The target is a thioredoxin family protein from Bacteroidota.

Target sequence: MAVSNVNDSEFNKALKTHDDVIVKYYADWCGACRLYAPIFKRLSEDKRFKKVKFLEVNIDHCPRAKGKVKIDFIPFVATFKNGELLDAMPTTQQTKTVIMLEELVRYDALIEHNYR

Starting binder sequence: DFFKDEENREFFKLAMARAIEEGEPFGTLASASNEEIANEMLQFLDSIARELAEERGLDYKIEMVPKSEDRYELQVRFSPKSLQ

Backbone model:
């Protein structure tokens, strides 16, 4: 529902306790990240993604969470399904973020539907 | 091809315009994890800043500033034209 600002310990706990996690990687000095933040927040309030845990990670303060991905540059977003990295990319666009979220939520439904 | 995507270009142009309008003529827009990526980003942002500066009648400067071995900040500044 809301975006959770997490440290490394909280990040690891979130990956263990939520099936669907999306992470925005940012830094306080990053102007583009400030413009992207409201897009990410709006999506965290979207009913389509109500089961998704939205996290934001400050790359200057969270070396372990940062190390879970190869961040070329920020703003950067990653999705985790059942604690495992699913997708990761730099992004500034709502449409690309929505695609990542749709892939995240569809993964379980698609597999269950096709194999049951 | 992030640096060739027109929507990404427009996003960074908006970020620069917002910085000007908020009275922050200087600021870090983004950073890169290595110099090669930082140089690609610098070329990308330079072309955007030039376009915006021309539209607004401003001078501009953009630079890559190394902060550590794996952090290169891309900083932009817009200023009134000094050639009168």
């Amino acid at each position: 529902m809301a975006v959770s600002n997490v440290n490394d310990s909280e990040f690891n706990k979130a990956l263990k306790t939520h099936d669907d996690v999306i992470v925005k990687y940012y830094a306080d000095w990053c102007g583009a990240c400030r413009l992207y933040a409201p897009i990410f927040k709006r999506l965290s309030e979207d009913k389509r993604f109500k089961k998704v845990k939205f996290l934001e990670v400050n790359i200057d303060h969270c070396p372990r969470a940062k190390g879970k991905v190869k961040i070329d540059f920020i703003p950067f977003v990653a999705t985790f399904k059942n604690g495992e990295l699913l997708d990761a990319m730099p992004t500034t666009q709502q449409t690309k973020t929505v695609i990542m979220l749709e892939e995240l939520v569809r993964y379980d439904a698609l597999i269950e539907h096709n194999y049951r | 091809d992030f640096f060739k995507d027109e929507e990404n270009r427009e996003f960074f142009k908006l970020a620069m315009a917002r910085a000007i309008e908020e009275g922050e003529p200087f600021g870090t827009l983004a950073s890169a994890s290595n110099e090669e990526i930082a140089n690609e980003m610098l070329q990308f942002l330079d072309s955007i800043a030039r376009e915006l500066a021309e539209e607004r009648g401003l001078d501009y400067k953009i630079e890559m500033v190394p902060k550590s071995e794996d952090r290169y900040e891309l900083q932009v500044r817009f200023s009134p034209k000094s050639l009168q």

All structures and changes in binding described here are predictions, not measurements.

## Mutant 1: F2W+E7V+F11V

Binder loop residue F2 rests against target F73, P90 and T92. In the binder's first helix, E7 touches target Q93, and F11 contacts target A32, L35, Y36 and T92. This mutant is predicted to be a far worse binder than its parent, the starting sequence, which is retained. No reliable pose emerges, and the mutations' effects cannot be separated.

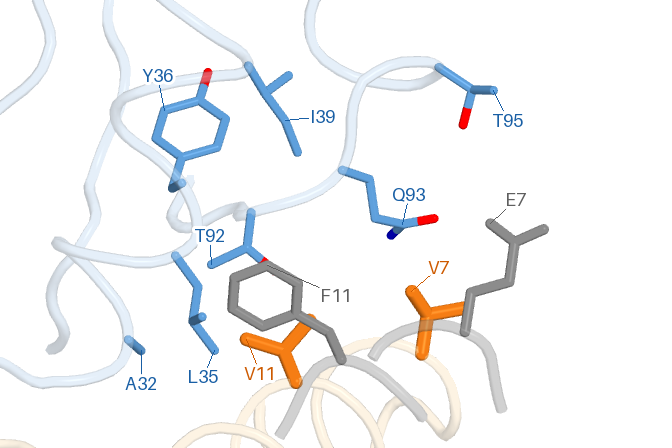
F11V and E7V near target A32, L35, Y36, T92 and Q93, with old side chains gray, new ones orange and target residues blue. Throughout, dashed lines are the polar contacts of just the one model drawn; only those that persist from model to model count as bonds in the text.

## Mutant 2: F11S

This mutation removes the binder ring lying against target A32, L35, Y36 and T92. The modelled mutant binds less favorably than the parent sequence and is discarded. Its placement is uncertain, but a small, polar serine probably cannot cover this largely hydrophobic patch.

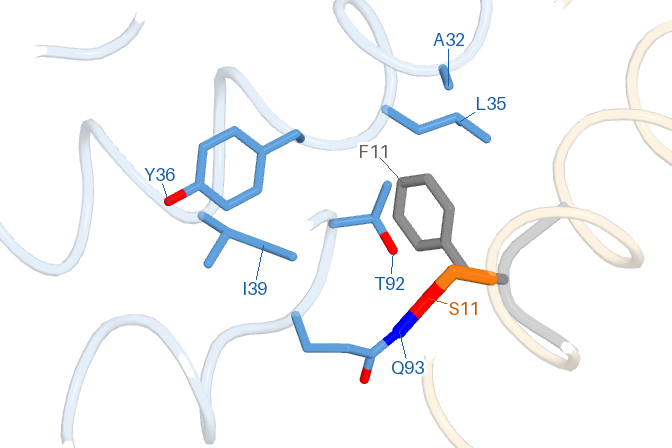
F11S near target A32, L35, Y36 and T92.

## Mutant 3: F11Y+L14M+I37N

Alongside binder F11, L14 touches target L35, while I37 in the second helix meets target D72 and F73. The changes sharply decrease predicted affinity and are dropped. No dependable pose results; added polarity at positions 11 and 37 may disrupt hydrophobic packing.

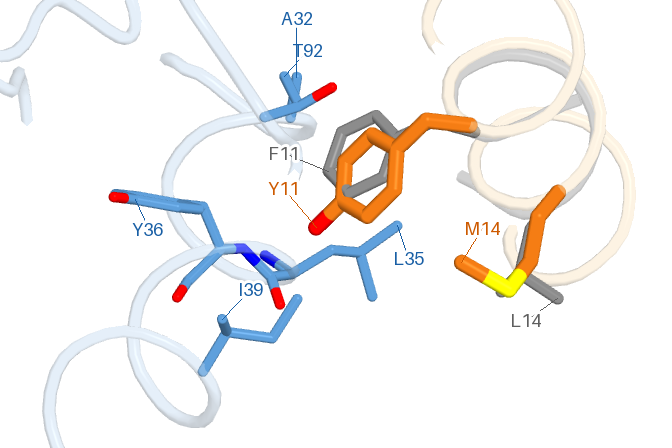
F11Y and L14M near target A32, L35 and Y36.

## Mutant 4: A19S

A19, in the binder's first helix, has no persistent target contact. When serine is introduced, predicted binding holds about steady, and the parent sequence stays. Serine also makes no lasting contact, which likely explains the tolerance.

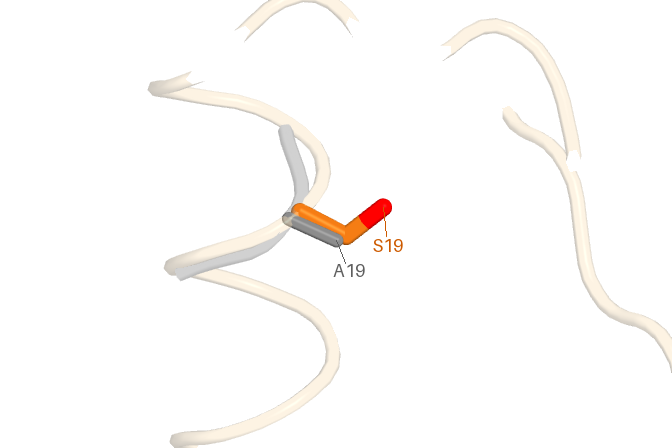
A19S, with no target residue close enough to draw.

## Mutant 5: F2L+D70E

Binder F2 contacts target F73, P90 and T92, whereas loop residue D70 only grazes target K66. The prediction is severely impaired binding, so neither mutation is kept. The pose is unresolved, but since D70E preserves the charge, losing the F2 ring seems the likelier cause.

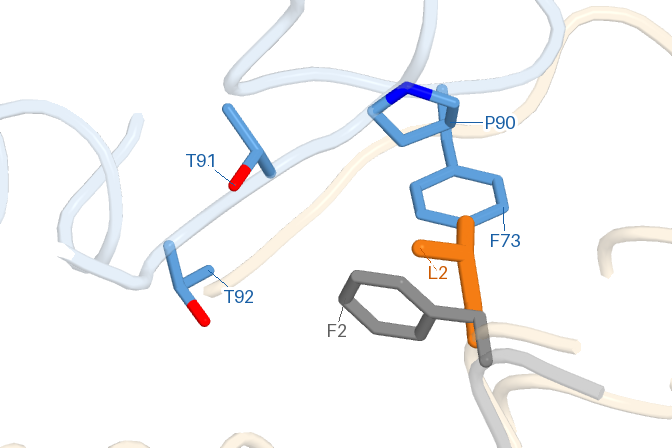
F2L laid onto the parent's pose, near target F73, P90 and T92.

## Mutant 6: R18Q

R18, in the binder's first helix, brushes target R34 and L35. The mutant is predicted to be about as good a binder as the parent sequence and is not adopted. Glutamine still brushes target L35, suggesting that the charge at this peripheral position matters little.

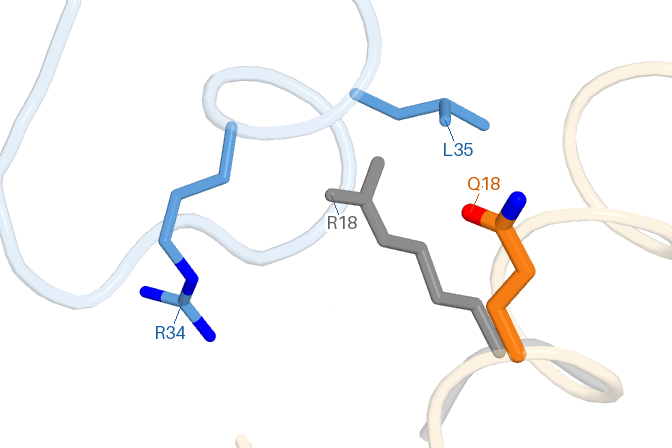
R18Q near target R34 and L35.

## Mutant 7: F2H+L29T

Binder F2 lies against target F73, P90 and T92, and L29 in the first strand forms a backbone hydrogen bond with target A32. The modelled mutant binds far less favorably and is rejected. It has no trustworthy pose; both replacements are more polar, and either could weaken packing.

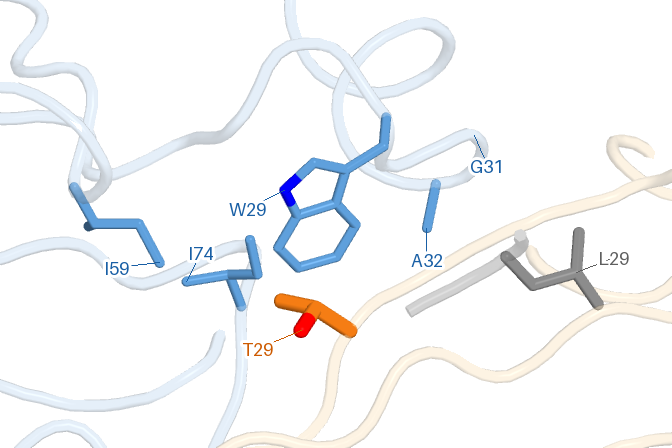
L29T laid onto the parent's pose, near target W29, G31, A32 and I74.

## Mutant 8: A15G+I37V+D70Y

Binder A15, in the first helix, and D70 lightly touch target L35 and K66, respectively, while I37 contacts target D72 and F73. These changes decrease predicted affinity, and the parent sequence stands. The pose is uncertain, though glycine may loosen the helix and valine may reach the target less well.

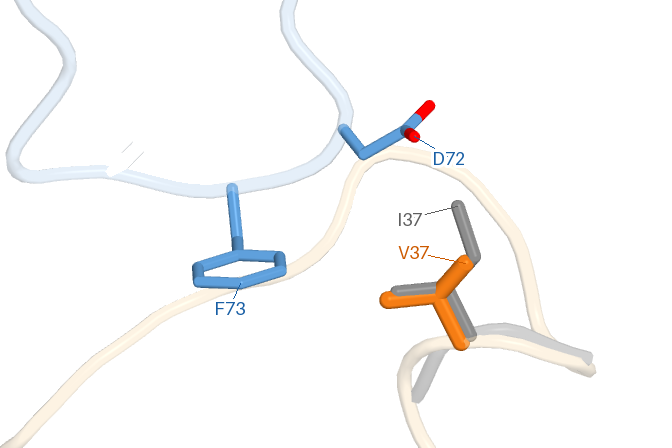
I37V near target D72 and F73.

## Mutant 9: F2M+F3A+F11W

Binder loop residues F2 and F3 both contact target F73, and F11 covers the patch around target L35. With these mutations, predicted binding declines steeply, and none is retained. No reliable pose forms. Lost aromatic packing in the loop and excess bulk at position 11 are both plausible causes.

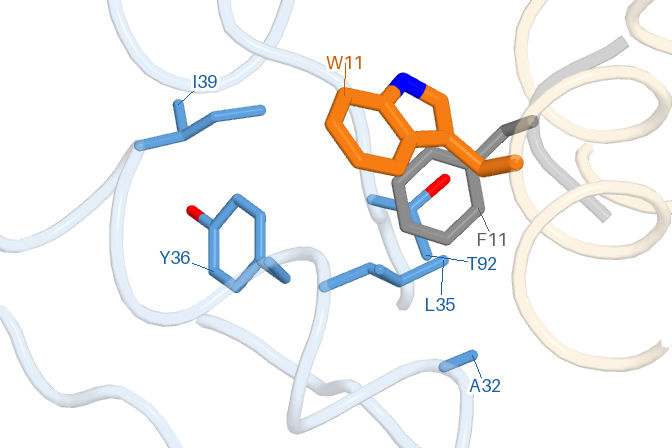
F11W near target A32, L35, Y36 and T92.

## Mutant 10: E7T+N8H+R18M

In the binder's first helix, E7 touches target Q93, N8 hydrogen-bonds to target T92 and Q93, and R18 is peripheral. The model indicates impaired binding, so the parent sequence remains. The new contacts are uncertain, but histidine may fail to reproduce asparagine's hydrogen bonds.

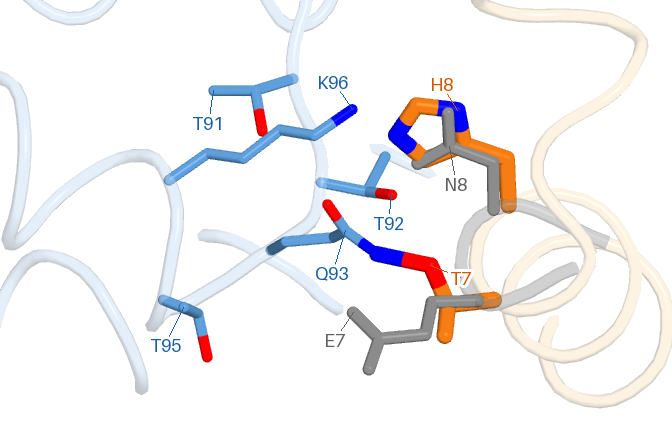
N8H and E7T near target T92, Q93 and K96.

## Mutant 11: G27V+S31N

In the binder's first strand, G27 has no lasting target contact and S31 lies against target W29. The mutant is predicted to be a better binder and becomes the parent sequence.

V27 contacts target W29 and takes over the backbone hydrogen bond to target G31 from binder T28. N31 hydrogen-bonds to the backbones of target I71 and D72. Binder F26 now meets target G31, while L29 exchanges its bond to target A32 for packing against target W29 and F73. The strand appears to shift into a better fit, although neither mutation can be credited alone.

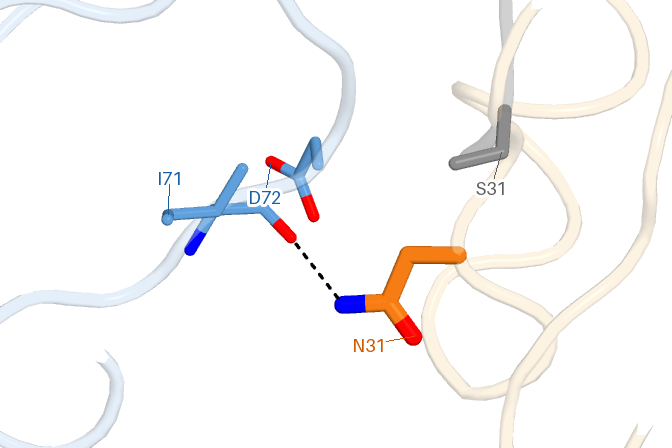
S31N near target I71 and D72, with the old binder laid onto the new pose.

## Mutant 12: E7H+L29W+Q75R

Binder E7 touches target Q93, L29 now contacts target W29, F73 and I74, and Q75 in the third strand has no stable contact. The modelled mutant binds more favorably, and all three mutations are carried forward.

The binder's new tryptophan keeps leucine's partners and also reaches target I59, K66, I71 and D72. H7 still touches target Q93, and R75 remains uninvolved. Fuller occupation of a largely hydrophobic site is the likeliest explanation, though L29W is not tested alone.

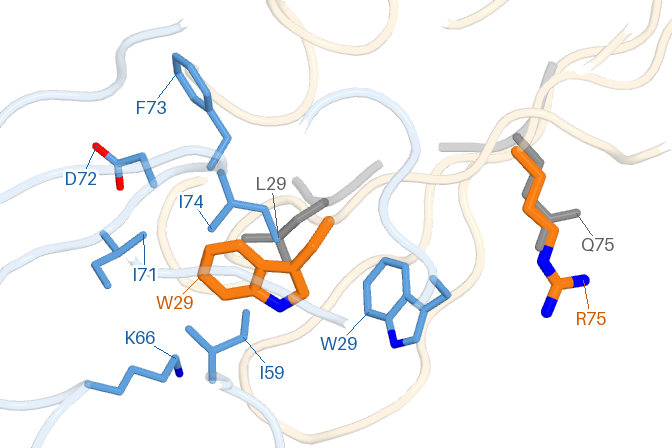
L29W and Q75R, with target W29, I59, K66, I71, F73 and I74.

## Mutant 13: F26T

F26, in the binder's first strand, lies against target G31. The change decreases predicted affinity and is discarded. Threonine makes no stable contact, and the binder loses hydrogen bonds from V27 to target G31 and N34 to target D72, plus F12 packing on target T92. A broad ring over the target's glycine may help seat the strand.

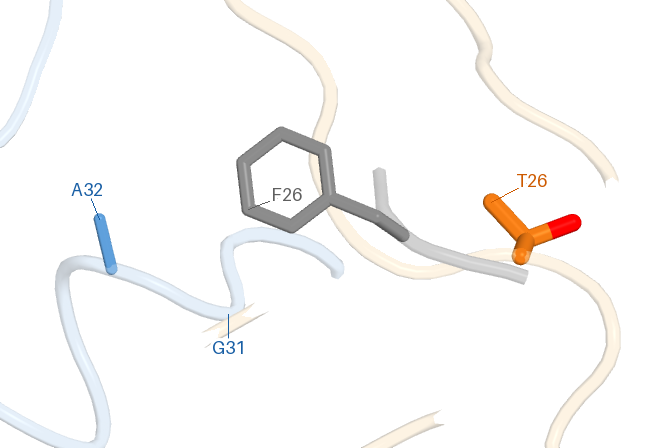
F26T near target G31 and A32.

## Mutant 14: E22R+N34S

Binder E22, in the first helix, has no persistent contact, while loop residue N34 packs against and hydrogen-bonds to target D72. When both are replaced, predicted binding declines, and the parent sequence is kept.

R22 sits near the like-charged target R34, and S34 keeps the hydrogen bond but not the packing. Binder F12 also loses target T92, and binder D70 loses a salt bridge to target K66. Repulsion and reduced packing may both contribute.

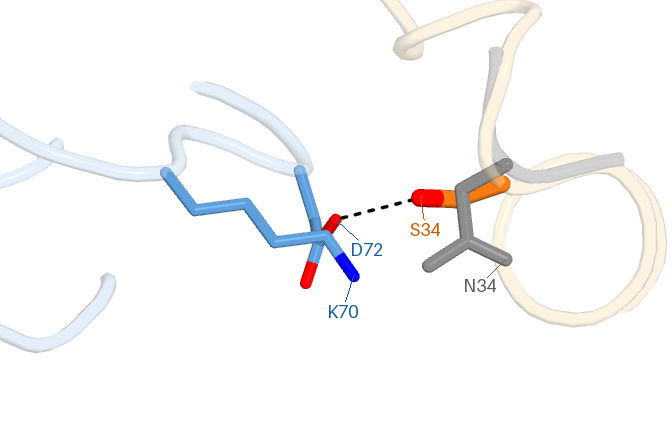
N34S near target K70 and D72.

## Mutant 15: N8S+F26Y+R71N

Binder N8 hydrogen-bonds to target T92 and Q93, and F26 covers target G31. R71, in the third strand, touches target W29 and forms a salt bridge with target D60. The prediction is greatly impaired binding, and the mutant is dropped.

Y26 retains its contact, but S8 only skims its former partners and N71 merely grazes target K66. The binder's F12 contact with target T92 and D70 salt bridge also disappear. Serine is probably too short to replace N8, though its effect is not isolated.

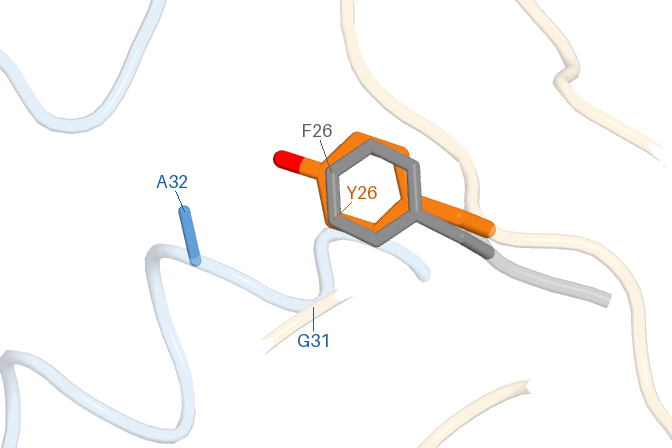
F26Y near target G31 and A32.

## Mutant 16: R71A

This mutation removes the binder side chain that contacts target W29 and pairs with target D60. The mutant is predicted to be a better binder and becomes the parent sequence.

Alanine makes no stable contact, and binder N34 stops packing against target D72, so the contacts do not explain the gain. The salt bridge appears dispensable, suggesting that its loss was not the main problem in mutant 15.

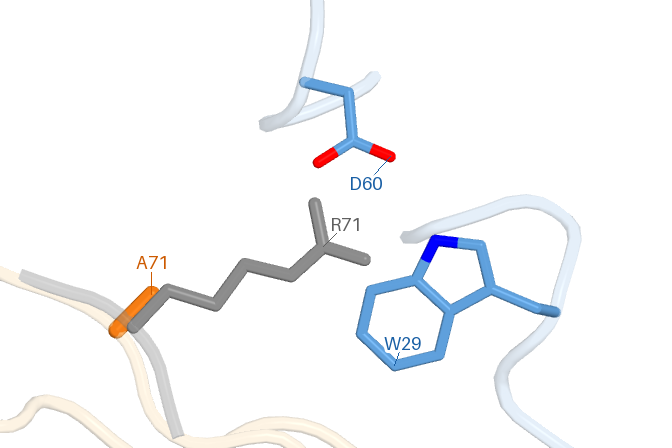
R71A near target W29 and D60.

## Mutant 17: F12Y+R18Q+A30V

F12, in the binder's first helix, contacts target A32 and T92. Binder R18 skims target L35, and A30 in the first strand skims target D72 and F73. The modelled mutant binds about as favorably as the parent sequence, which is retained. Y12 and Q18 preserve the existing contacts, while V30 packs against target F73 without evident net benefit.

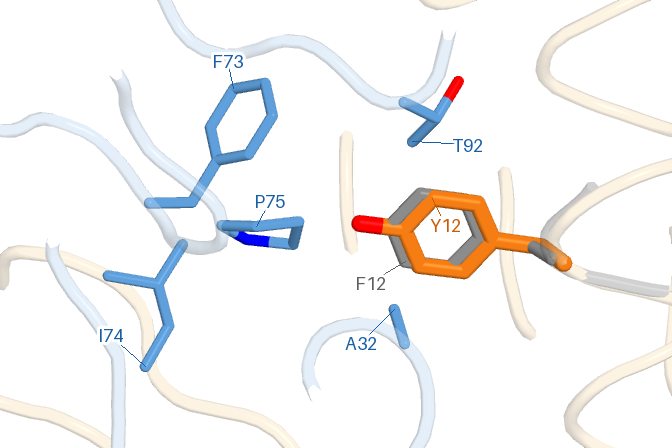
F12Y near target A32, F73 and T92.

## Mutant 18: F2L+F11Y+E73P

Binder F2 and F11 hold their original contacts around target F73 and L35, and binder E73 in the third strand grazes target W29. The changes sharply decrease predicted affinity and are rejected. No reliable pose remains. Both phenylalanines are altered and proline may distort the strand, so the cause is unresolved.

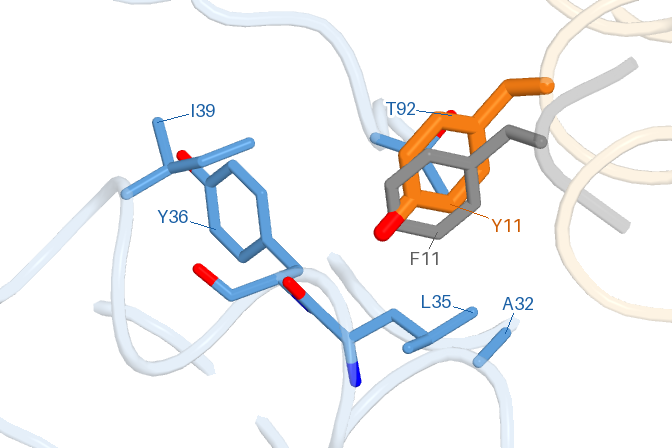
F11Y near target A32, L35, Y36 and T92.

## Final design and target preferences

The best design is mutant 16, which carries E7H+G27V+L29W+S31N+R71A+Q75R. It has a confidently modelled interface and is predicted to bind far better than the starting sequence.

Final binder sequence: DFFKDEHNREFFKLAMARAIEEGEPFVTWANASNEEIANEMLQFLDSIARELAEERGLDYKIEMVPKSEDAYELRVRFSPKSLQ

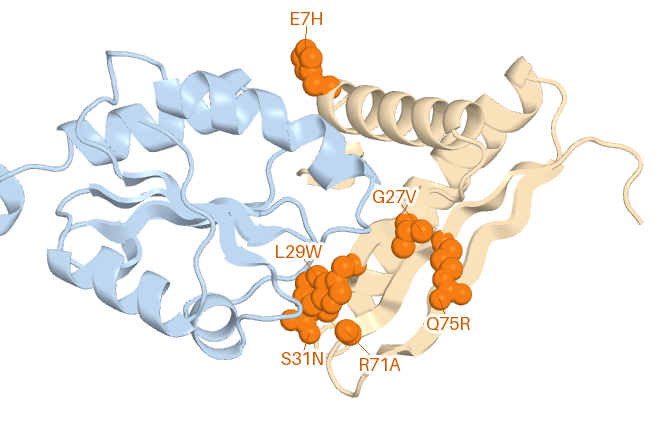
The final complex, with the target pale blue, the binder pale orange and side chains that differ from the start as orange spheres.

The predictions favor a binder with phenylalanine at position 11, against target A32, L35, Y36 and T92, and at position 2, against target F73, P90 and T92. Every mutant replacing either fares worse, although only F11S is tested alone. Binder F3, I37 and M41 complete the hydrophobic cover of target F73. Polar contacts come from binder N8, with target T92 and Q93, and D5, with target Q93 and K96.

In the binder's first strand, the favored set is an aromatic ring at 26 over target G31, valine at 27 against target W29, tryptophan at 29 reaching target I59, I71, F73 and I74, and asparagine at 31 bonding to the target backbone at I71 and D72. Alanine is preferred to arginine at binder position 71, while positions 18 and 19 tolerate the polar replacements tested alone.

The predictions argue against small polar residues at binder positions 11 and 26 and, more tentatively, against replacing binder N8, shortening binder N34 or placing positive charge near target R34.